The nanobody covers a surface made mostly of β-strands on the secretion system C-terminal sorting domain-containing protein from Barnesiella sp. An22. Its CDR3 loop runs along one exposed strand edge, pairing backbone to backbone, with a cluster of target arginines at one end and a largely hydrophobic patch near the other.

Target sequence: MLPKSNTEAATNVITVRTRRTDREIIVTGIDGNCRTTCYTLCGQVVFAGQVANDEPIALHNTAAGVYLLDLQNETQHYTCKIIL

Starting nanobody: QVQLQESGGGLVQAGSSLRLACAATGSIFSKLDMGWYRQAPGKQRGMVAIIESGGTTNYADSVKGRFTISRDNAKNTVYLQMNSLKPEDTATYYCHALHYDIDDEETIVIAYWGQGTQVTVSS

Folding the sequences together gives this model.
């Protein structure tokens, strides 16, 4: 008897946070790992990997600017903009 | 907090039209980028249409010319008009919202999802 998920009672919310001084991306609100790809507006990949909830993605060698972040897990897949 | 509630799904024959609606609760609707994603069994969830808070729209290639996204900020609602429906459009359609909180030092992006509404297109 191992309920993986229970009755929905809260919003389906995923939060992506970046802080320019930290050069990090943090994703929260996910259960388990999320396939994460960060790329330039021209399509050049600057990060790709599996990321756990609240685990920092270090982007110390990334130029300042606007980037696209693609997030995918078993039930969700979307793209958002971030600023590094 | 933002909550999203979809409506307008159903079973229709190929060639028919449907209009999906997504009502958002919250005081920040005018700041949201809104959109529709869909997921068929065995497929990844994918973007269908996005309308940014400023009105700019983007569509998946497979729906361009057939689907139109629009928003009504007075009613806190986003719509997806789906014309010339095909069996390949069969999926659960999810309302999606992004709230951007951006300043000089920090970007916070909050993604919200609805519960989904089923669209089934029979041949």
């Amino acid at each position: 008897m191992l309920p993986k998920s229970n009755t929905e009672a809260a919003t389906n919310v995923i939060t992506v946070r970046t802080r320019r001084t930290d050069r990090e991306i943090i994703v929260t609100g996910i259960d388990g790992n999320c396939r994460t790809t960060c790329y330039t507006l021209c399509g050049q990949v600057v990060f790709a990997g599996q990321v756990a909830n609240d685990e920092p993605i270090a982007l110390h060698n990334t130029a300042a600017g606007v980037y696209l972040l693609d997030l995918q897990n078993e039930t969700q897949h979307y793209t958002c903009k971030i600023i590094l | 907090q933002v909550q999203l509630q979809e409506s307008g799904g159903g079973l229709v024959q190929a060639g028919s039209s449907l209009r999906l609606a997504c009502a958002a609760t919250g005081s920040i609707f005018s700041k949201l980028d809104m959109g529709w994603y869909r997921q068929a069994p065995g497929k990844q969830r994918g973007m269908v249409a996005i309308i940014e808070s400023g009105g700019t729209t983007n569509y998946a290639d497979s729906v361009k010319g057939r689907f139109t996204i629009s928003r009504d900020n007075a009613k806190n609602t986003v719509y997806l008009q789906m014309n010339s429906l095909k069996p390949e459009d069969t999926a659960t359609y999810y309302c999606h919202a992004l709230h951007y909180d951006i300043d000089d030092e920090e970007t916070i992006v909050i993604a919200y999802w609805g519960q989904g509404t089923q669209v089934t297109v029979s041949s």

All structures and binding effects described here are computed, and none has been tested by experiment. Residues are numbered sequentially along each chain, not by an antibody scheme. Every swap lies in the nanobody's CDR3, and each mutant is compared with its parent, the best design up to that point.

## Mutant 1: Ile110 to Thr, Ala111 to Trp

Ile110 only grazes target Val13, Ile14 and Thr15. Ala111 pairs with the backbone of target Ile14 and rests against target Tyr78.

The modelled interaction gets stronger, and this mutant becomes the parent. Thr110 remains peripheral, while Trp111 keeps the backbone bond and spreads over target Ile14, Val16, Leu71, Tyr78 and Cys80. Several framework contacts are lost. The large indole ring probably helps by covering nonpolar surface that alanine cannot reach, though the two swaps are not tested separately.

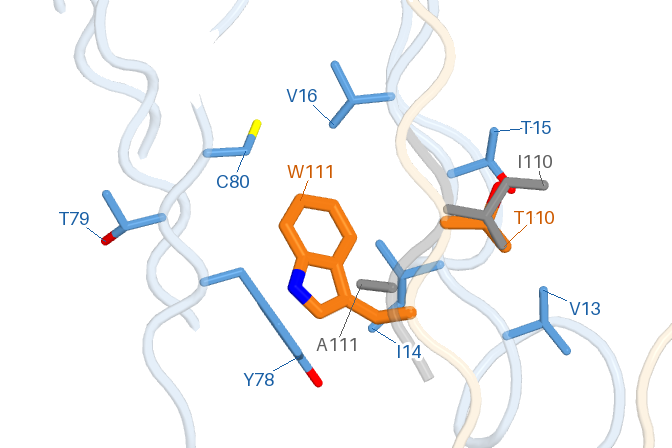
Ala111 to Trp and Ile110 to Thr beside target Ile14, Val16, Tyr78 and Cys80, with old side chains gray, new ones orange and target residues blue. Here and below, any dashes link polar atoms that lie close in one sampled model; the text counts only contacts that most of the models share.

## Mutant 2: Ile102 to Ser, Tyr112 to Phe

In the parent, Ile102 brushes target Ile83, and Tyr112 lies against target Val13.

The predicted interaction is much weaker. Ser102 makes no lasting contact, and Phe112 still meets Val13. Such small contact changes do not explain so large a loss.

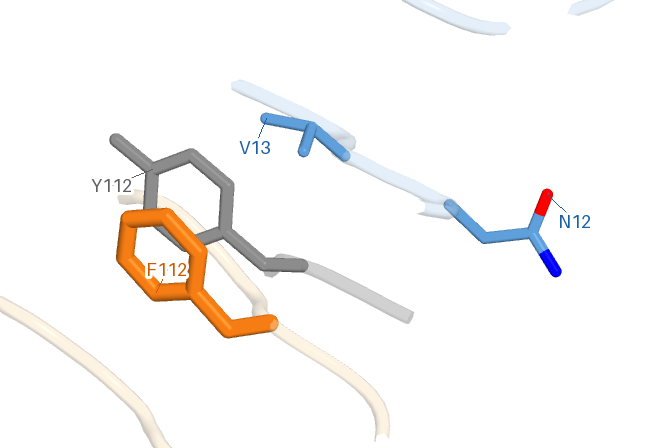
Tyr112 to Phe, with target Asn12 and Val13.

## Mutant 3: Val109 to Ala, Trp111 to Met

Val109 pairs with the backbone of target Val16 and touches target Cys80. Trp111 covers the hydrophobic patch beside it.

Together, the swaps weaken the modelled interaction. Ala109 keeps both contacts, but Met111 reaches only target Ile14 and Tyr78. Shrinking two neighboring side chains on the same face of the strand probably leaves the patch less well filled.

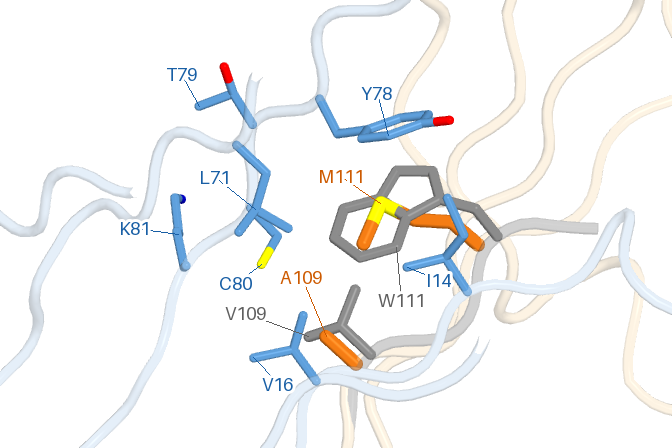
Trp111 to Met and Val109 to Ala, near target Ile14, Val16, Leu71, Tyr78 and Cys80.

## Mutant 4: Asp104 to Thr, Tyr112 to Asn

Asp104 hydrogen-bonds to target Arg20 through its own backbone, and Tyr112 contacts target Val13.

Predicted binding weakens sharply, although both contacts survive. A small polar amide may cover valine less well than an aromatic ring does, but the swap at 104 could also contribute.

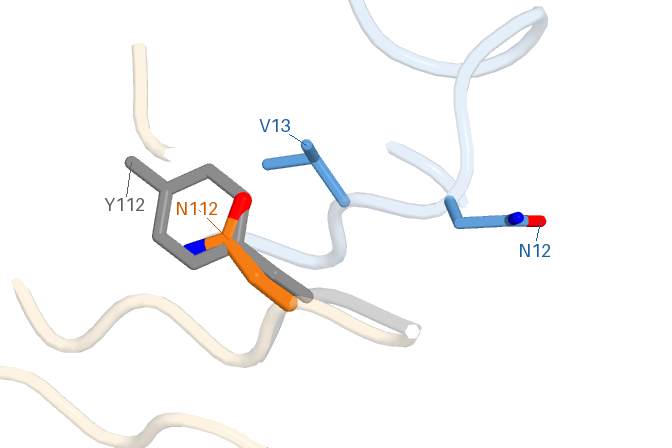
Tyr112 to Asn beside target Asn12 and Val13.

## Mutant 5: Glu106 to Gln, Thr107 to Gln

Glu106 forms salt bridges with target Arg17 and Arg19. Thr107 pairs with the backbone of target Thr18.

The modelled interaction gets far weaker. Gln107 adds hydrogen bonds to the backbone of target Lys81 and Ile83 and packs against target Ile82 and Ile83. Gln106 still touches Arg19 but loses both salt bridges. Glutamine has nearly the shape of glutamate, so the missing charge is a likely cause.

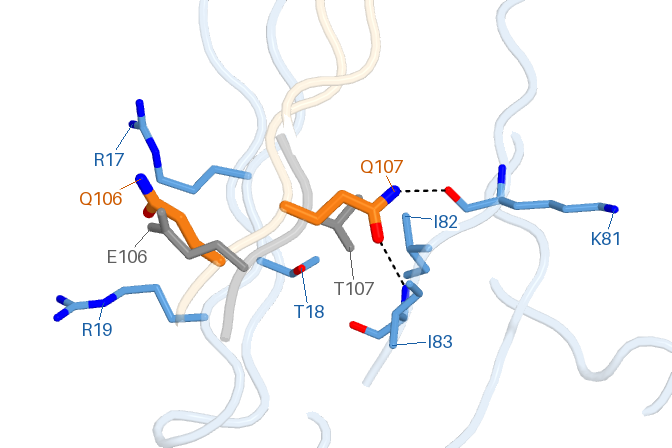
Thr107 to Gln and Glu106 to Gln, with target Arg17, Arg19 and Lys81 to Ile83.

## Mutant 6: Asp104 to Glu, Val109 to Ala

The backbone of Asp104 binds target Arg20, while Val109 sits against target Val16 and Cys80.

This pair gives a weaker modelled interaction. Both positions keep their contacts, but nanobody Trp113 loses its backbone bond to target Asn12. Ala109 now appears in two weaker mutants, suggesting that valine's branched side chain, which favors β-strands, helps hold the pairing.

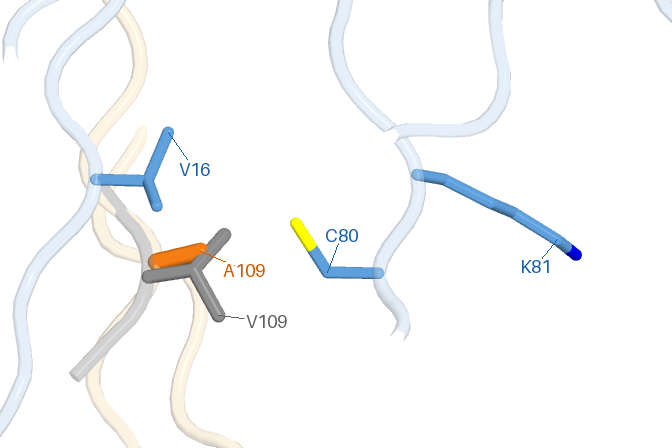
Val109 to Ala, near target Val16, Cys80 and Lys81.

## Mutant 7: Ile102 to Leu, Tyr112 to Asn

Ile102 makes only glancing contact with target Ile83, and Tyr112 rests on target Val13.

The result is a much weaker predicted interaction. Leu102 packs more fully against Ile83, and Asn112 still touches Val13. Suspicion falls on Asn112, which mutant 4 shares, though the contacts show no clear defect.

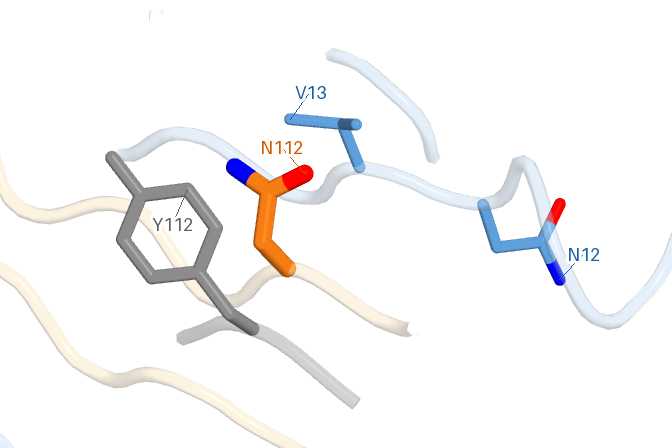
Tyr112 to Asn, shown with target Asn12 and Val13.

## Mutant 8: Asp104 to Pro, Glu105 to Leu

Both original residues bind target Arg20 through their backbones, and Glu105 also forms a salt bridge with target Arg19.

The modelled interaction weakens. The backbone bonds remain, but leucine cannot make the salt bridge. Removing two negative charges beside the arginines may be costly, and proline may also constrain the loop.

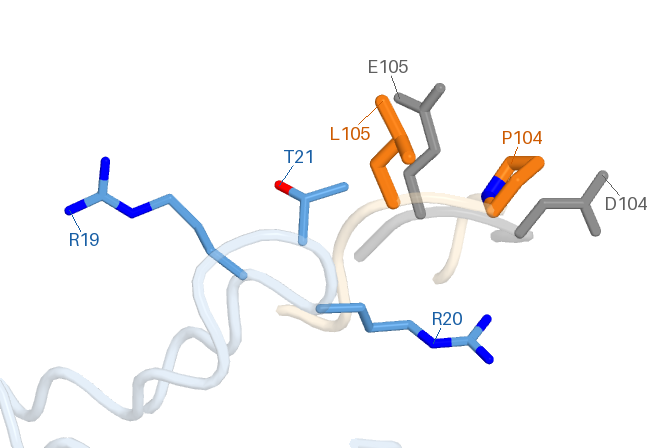
Glu105 to Leu and Asp104 to Pro, with target Arg19, Arg20 and Thr21.

## Mutant 9: Tyr100 to Trp, Val109 to Leu

Tyr100 touches target Cys80 and hydrogen-bonds to the backbone of target Lys81. Val109 also touches Cys80, from within the paired strand.

A large drop in predicted binding follows. Trp100 packs on Lys81 without the hydrogen bond, and Leu109 keeps valine's contacts. Nearby, Trp111 loses target Leu71, and nanobody Glu105 and Glu106 lose their salt bridges to target Arg19. Two bulkier residues may crowd this area and shift the loop.

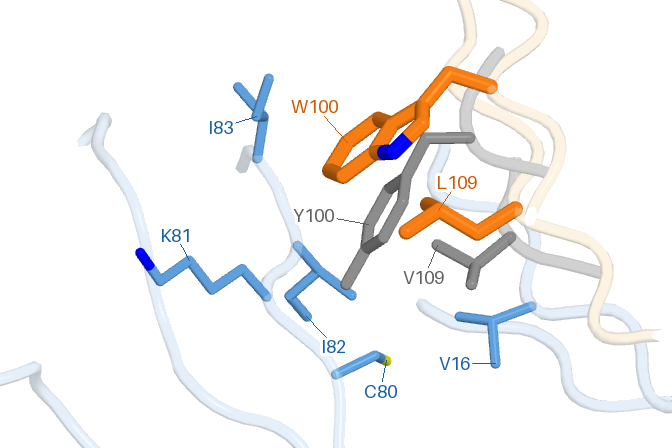
Val109 to Leu and Tyr100 to Trp, near target Val16, Cys80 and Lys81.

## Mutant 10: Val109 to Ile, Trp111 to Ser

Val109 and Trp111 both touch target Cys80, with the tryptophan extending across the rest of the hydrophobic patch.

Here the modelled interaction is far weaker. Ile109 adds packing against target Val16, while Ser111 retains only target Ile14 and Tyr78. The uncovered patch could be responsible, as could a poor fit of the larger residue at 109.

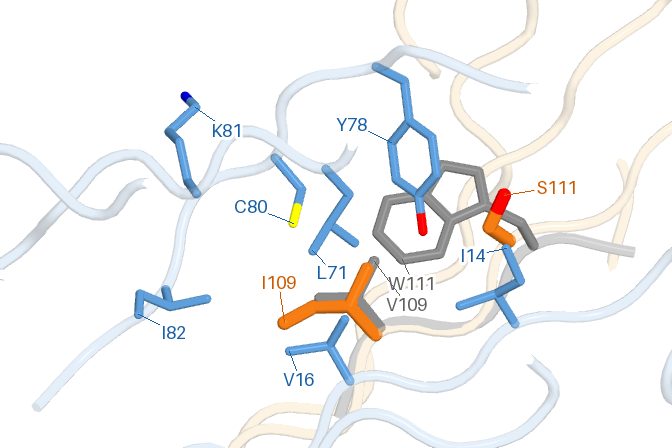
Trp111 to Ser and Val109 to Ile, with target Ile14, Val16, Leu71, Tyr78 and Cys80.

## Mutant 11: Asp104 to Tyr, Thr107 to Ile

Asp104 and Thr107 make backbone hydrogen bonds to target Arg20 and Thr18, respectively.

The predicted interaction gets weaker. Tyr104 loses its bond and only skims Arg20. Ile107 keeps the strand pairing and reaches target Ile83, but that added packing apparently does not offset the cost of the swaps.

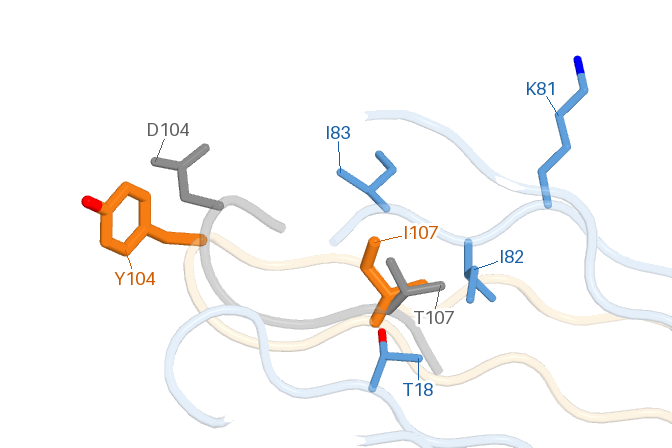
Thr107 to Ile and Asp104 to Tyr, with target Thr18 and Lys81 to Ile83.

## Mutant 12: Asp104 to Gly, Glu106 to Leu

Asp104 binds target Arg20, and Glu106 bridges target Arg17 and Arg19.

Modelled binding becomes much weaker. Gly104 has no stable contact, and Leu106 touches Arg19 without any salt bridge. As in mutant 5, a large loss accompanies a neutral residue at 106, which points to the value of its charge.

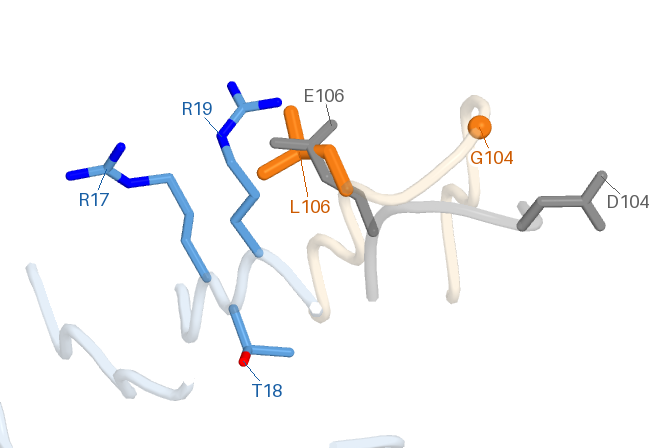
Glu106 to Leu and Asp104 to Gly, beside target Arg17, Thr18 and Arg19.

## Mutant 13: Ile108 to Tyr, Tyr112 to Asn

Ile108 lies against target Arg17, and Tyr112 against target Val13.

The modelled interaction is weaker than the parent's. Tyr108 reaches target Thr15 as well as Arg17, and Asn112 stays on Val13. The loss is smaller than in the earlier Asn112 mutants, so the broader ring at 108 may partly compensate.

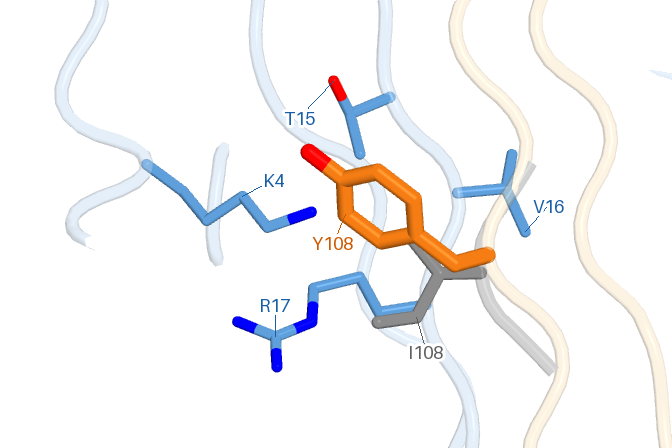
Ile108 to Tyr, near target Thr15 and Arg17.

## Mutant 14: Asp104 to Tyr, Trp111 to Ser

Asp104 contributes a backbone bond to target Arg20, and Trp111 spans the hydrophobic patch.

The predicted interaction is essentially unchanged, and the parent stays. Tyr104 hardly meets Arg20, and Ser111 loses target Val16, Leu71 and Cys80. However, framework residues Tyr37, Gln44 and Arg45 regain their starting contacts with target Tyr78, Gln72 and Thr75, which may compensate.

Trp111 is therefore not indispensable. This result also shifts suspicion toward Ile109 in mutant 10 and Ile107 in mutant 11.

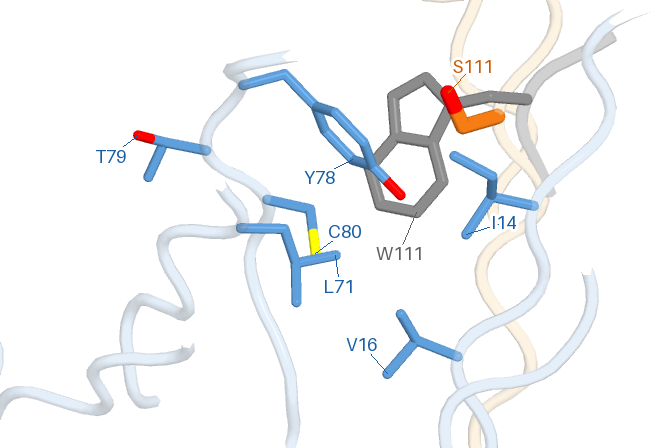
Trp111 to Ser, with target Ile14, Val16, Leu71, Tyr78 and Cys80.

## Mutant 15: Glu105 to Tyr, Thr110 to His

Glu105 forms a salt bridge with target Arg19 and pairs with the backbone of target Arg20. Thr110 lightly touches target Val13, Ile14 and Thr15.

The modelled interaction weakens greatly. Tyr105 keeps only the backbone bond, while His110 packs against Thr15 and hydrogen-bonds to it. Lost charge or added bulk could be responsible, and the contacts do not settle which.

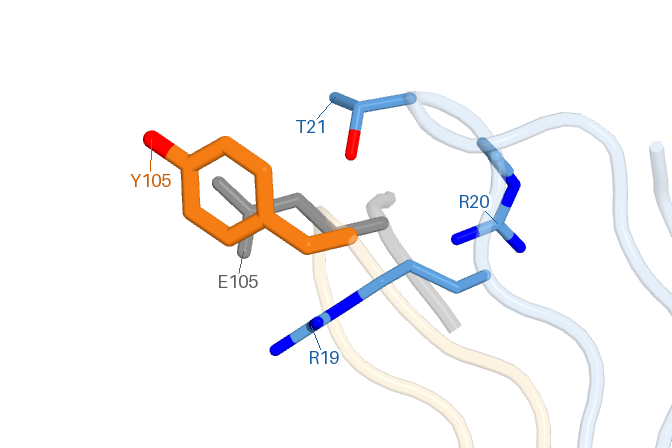
Glu105 to Tyr, beside target Arg19, Arg20 and Thr21.

## Mutant 16: Tyr100 to Arg, Thr110 to Ser

Tyr100 contacts target Cys80 and the backbone of target Lys81. Thr110 sits loosely by target Val13, Ile14 and Thr15.

The modelled interaction gets stronger, making this mutant the new parent. Arg100 has no persistent target contact, but Ser110 hydrogen-bonds to Thr15, and nanobody Thr107 gains another backbone bond to target Thr18. A small hydroxyl side chain may let the strands settle together, though neither swap can be credited alone. The gain comes despite losing the salt bridge from nanobody Glu105, so that bridge appears dispensable.

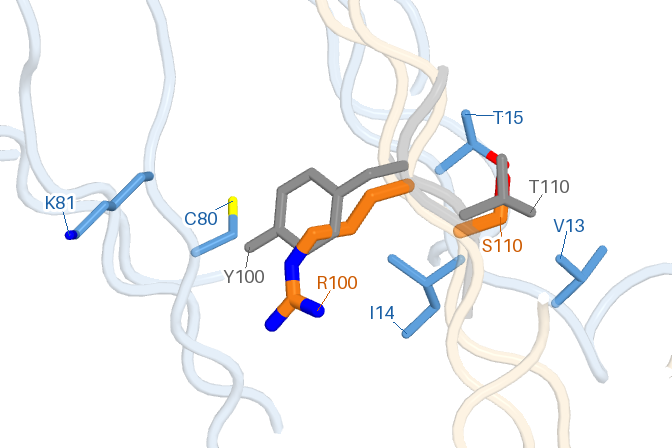
Thr110 to Ser and Tyr100 to Arg, with target Val13 to Thr15, Cys80 and Lys81.

## What the predictions favor

Mutant 16 is the best design overall, carrying Arg100, Ser110 and Trp111. Its modelled interaction is stronger than the starting nanobody's, and its interface is predicted with moderate confidence.

Final nanobody: QVQLQESGGGLVQAGSSLRLACAATGSIFSKLDMGWYRQAPGKQRGMVAIIESGGTTNYADSVKGRFTISRDNAKNTVYLQMNSLKPEDTATYYCHALHRDIDDEETIVSWYWGQGTQVTVSS

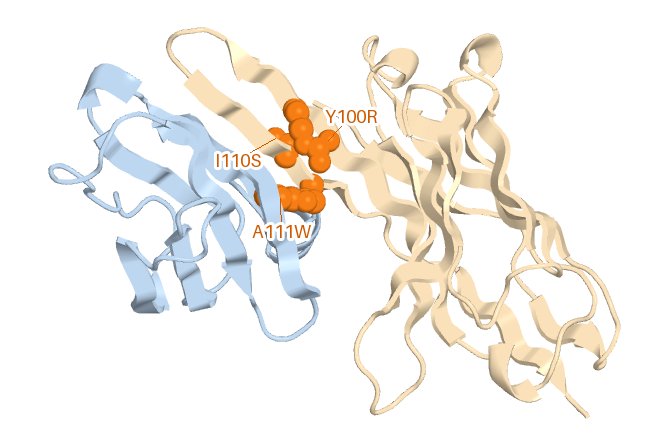
The final complex, with the target pale blue, the nanobody pale orange and side chains that differ from the start as orange spheres.

The predictions favor a binder that extends the target's sheet, with nanobody positions 105, 107, 109, 111 and 113 pairing with the backbone of target Arg20, Thr18, Val16, Ile14 and Asn12. On the hydrophobic side, they favor valine at 109 against target Cys80 and tryptophan at 111 across the patch, although serine at 111 is tolerated in one combination. Framework Trp113 adds contacts with target Gln76 and Tyr78. On the other face, the preferred residues are a small serine at 110 beside target Thr15 and tyrosine at 112 over target Val13.

Near the target's arginines, the models favor keeping acidic residues, especially Glu106, although in the final model it packs against Arg17 and Arg19 without clear salt bridges. The swaps to avoid, all seen only in pairs, are those that neutralize 106, resize Val109, or replace Thr107 or Tyr112. Extra contacts alone are a poor guide, since several mutants gain them and are still predicted to bind more weakly.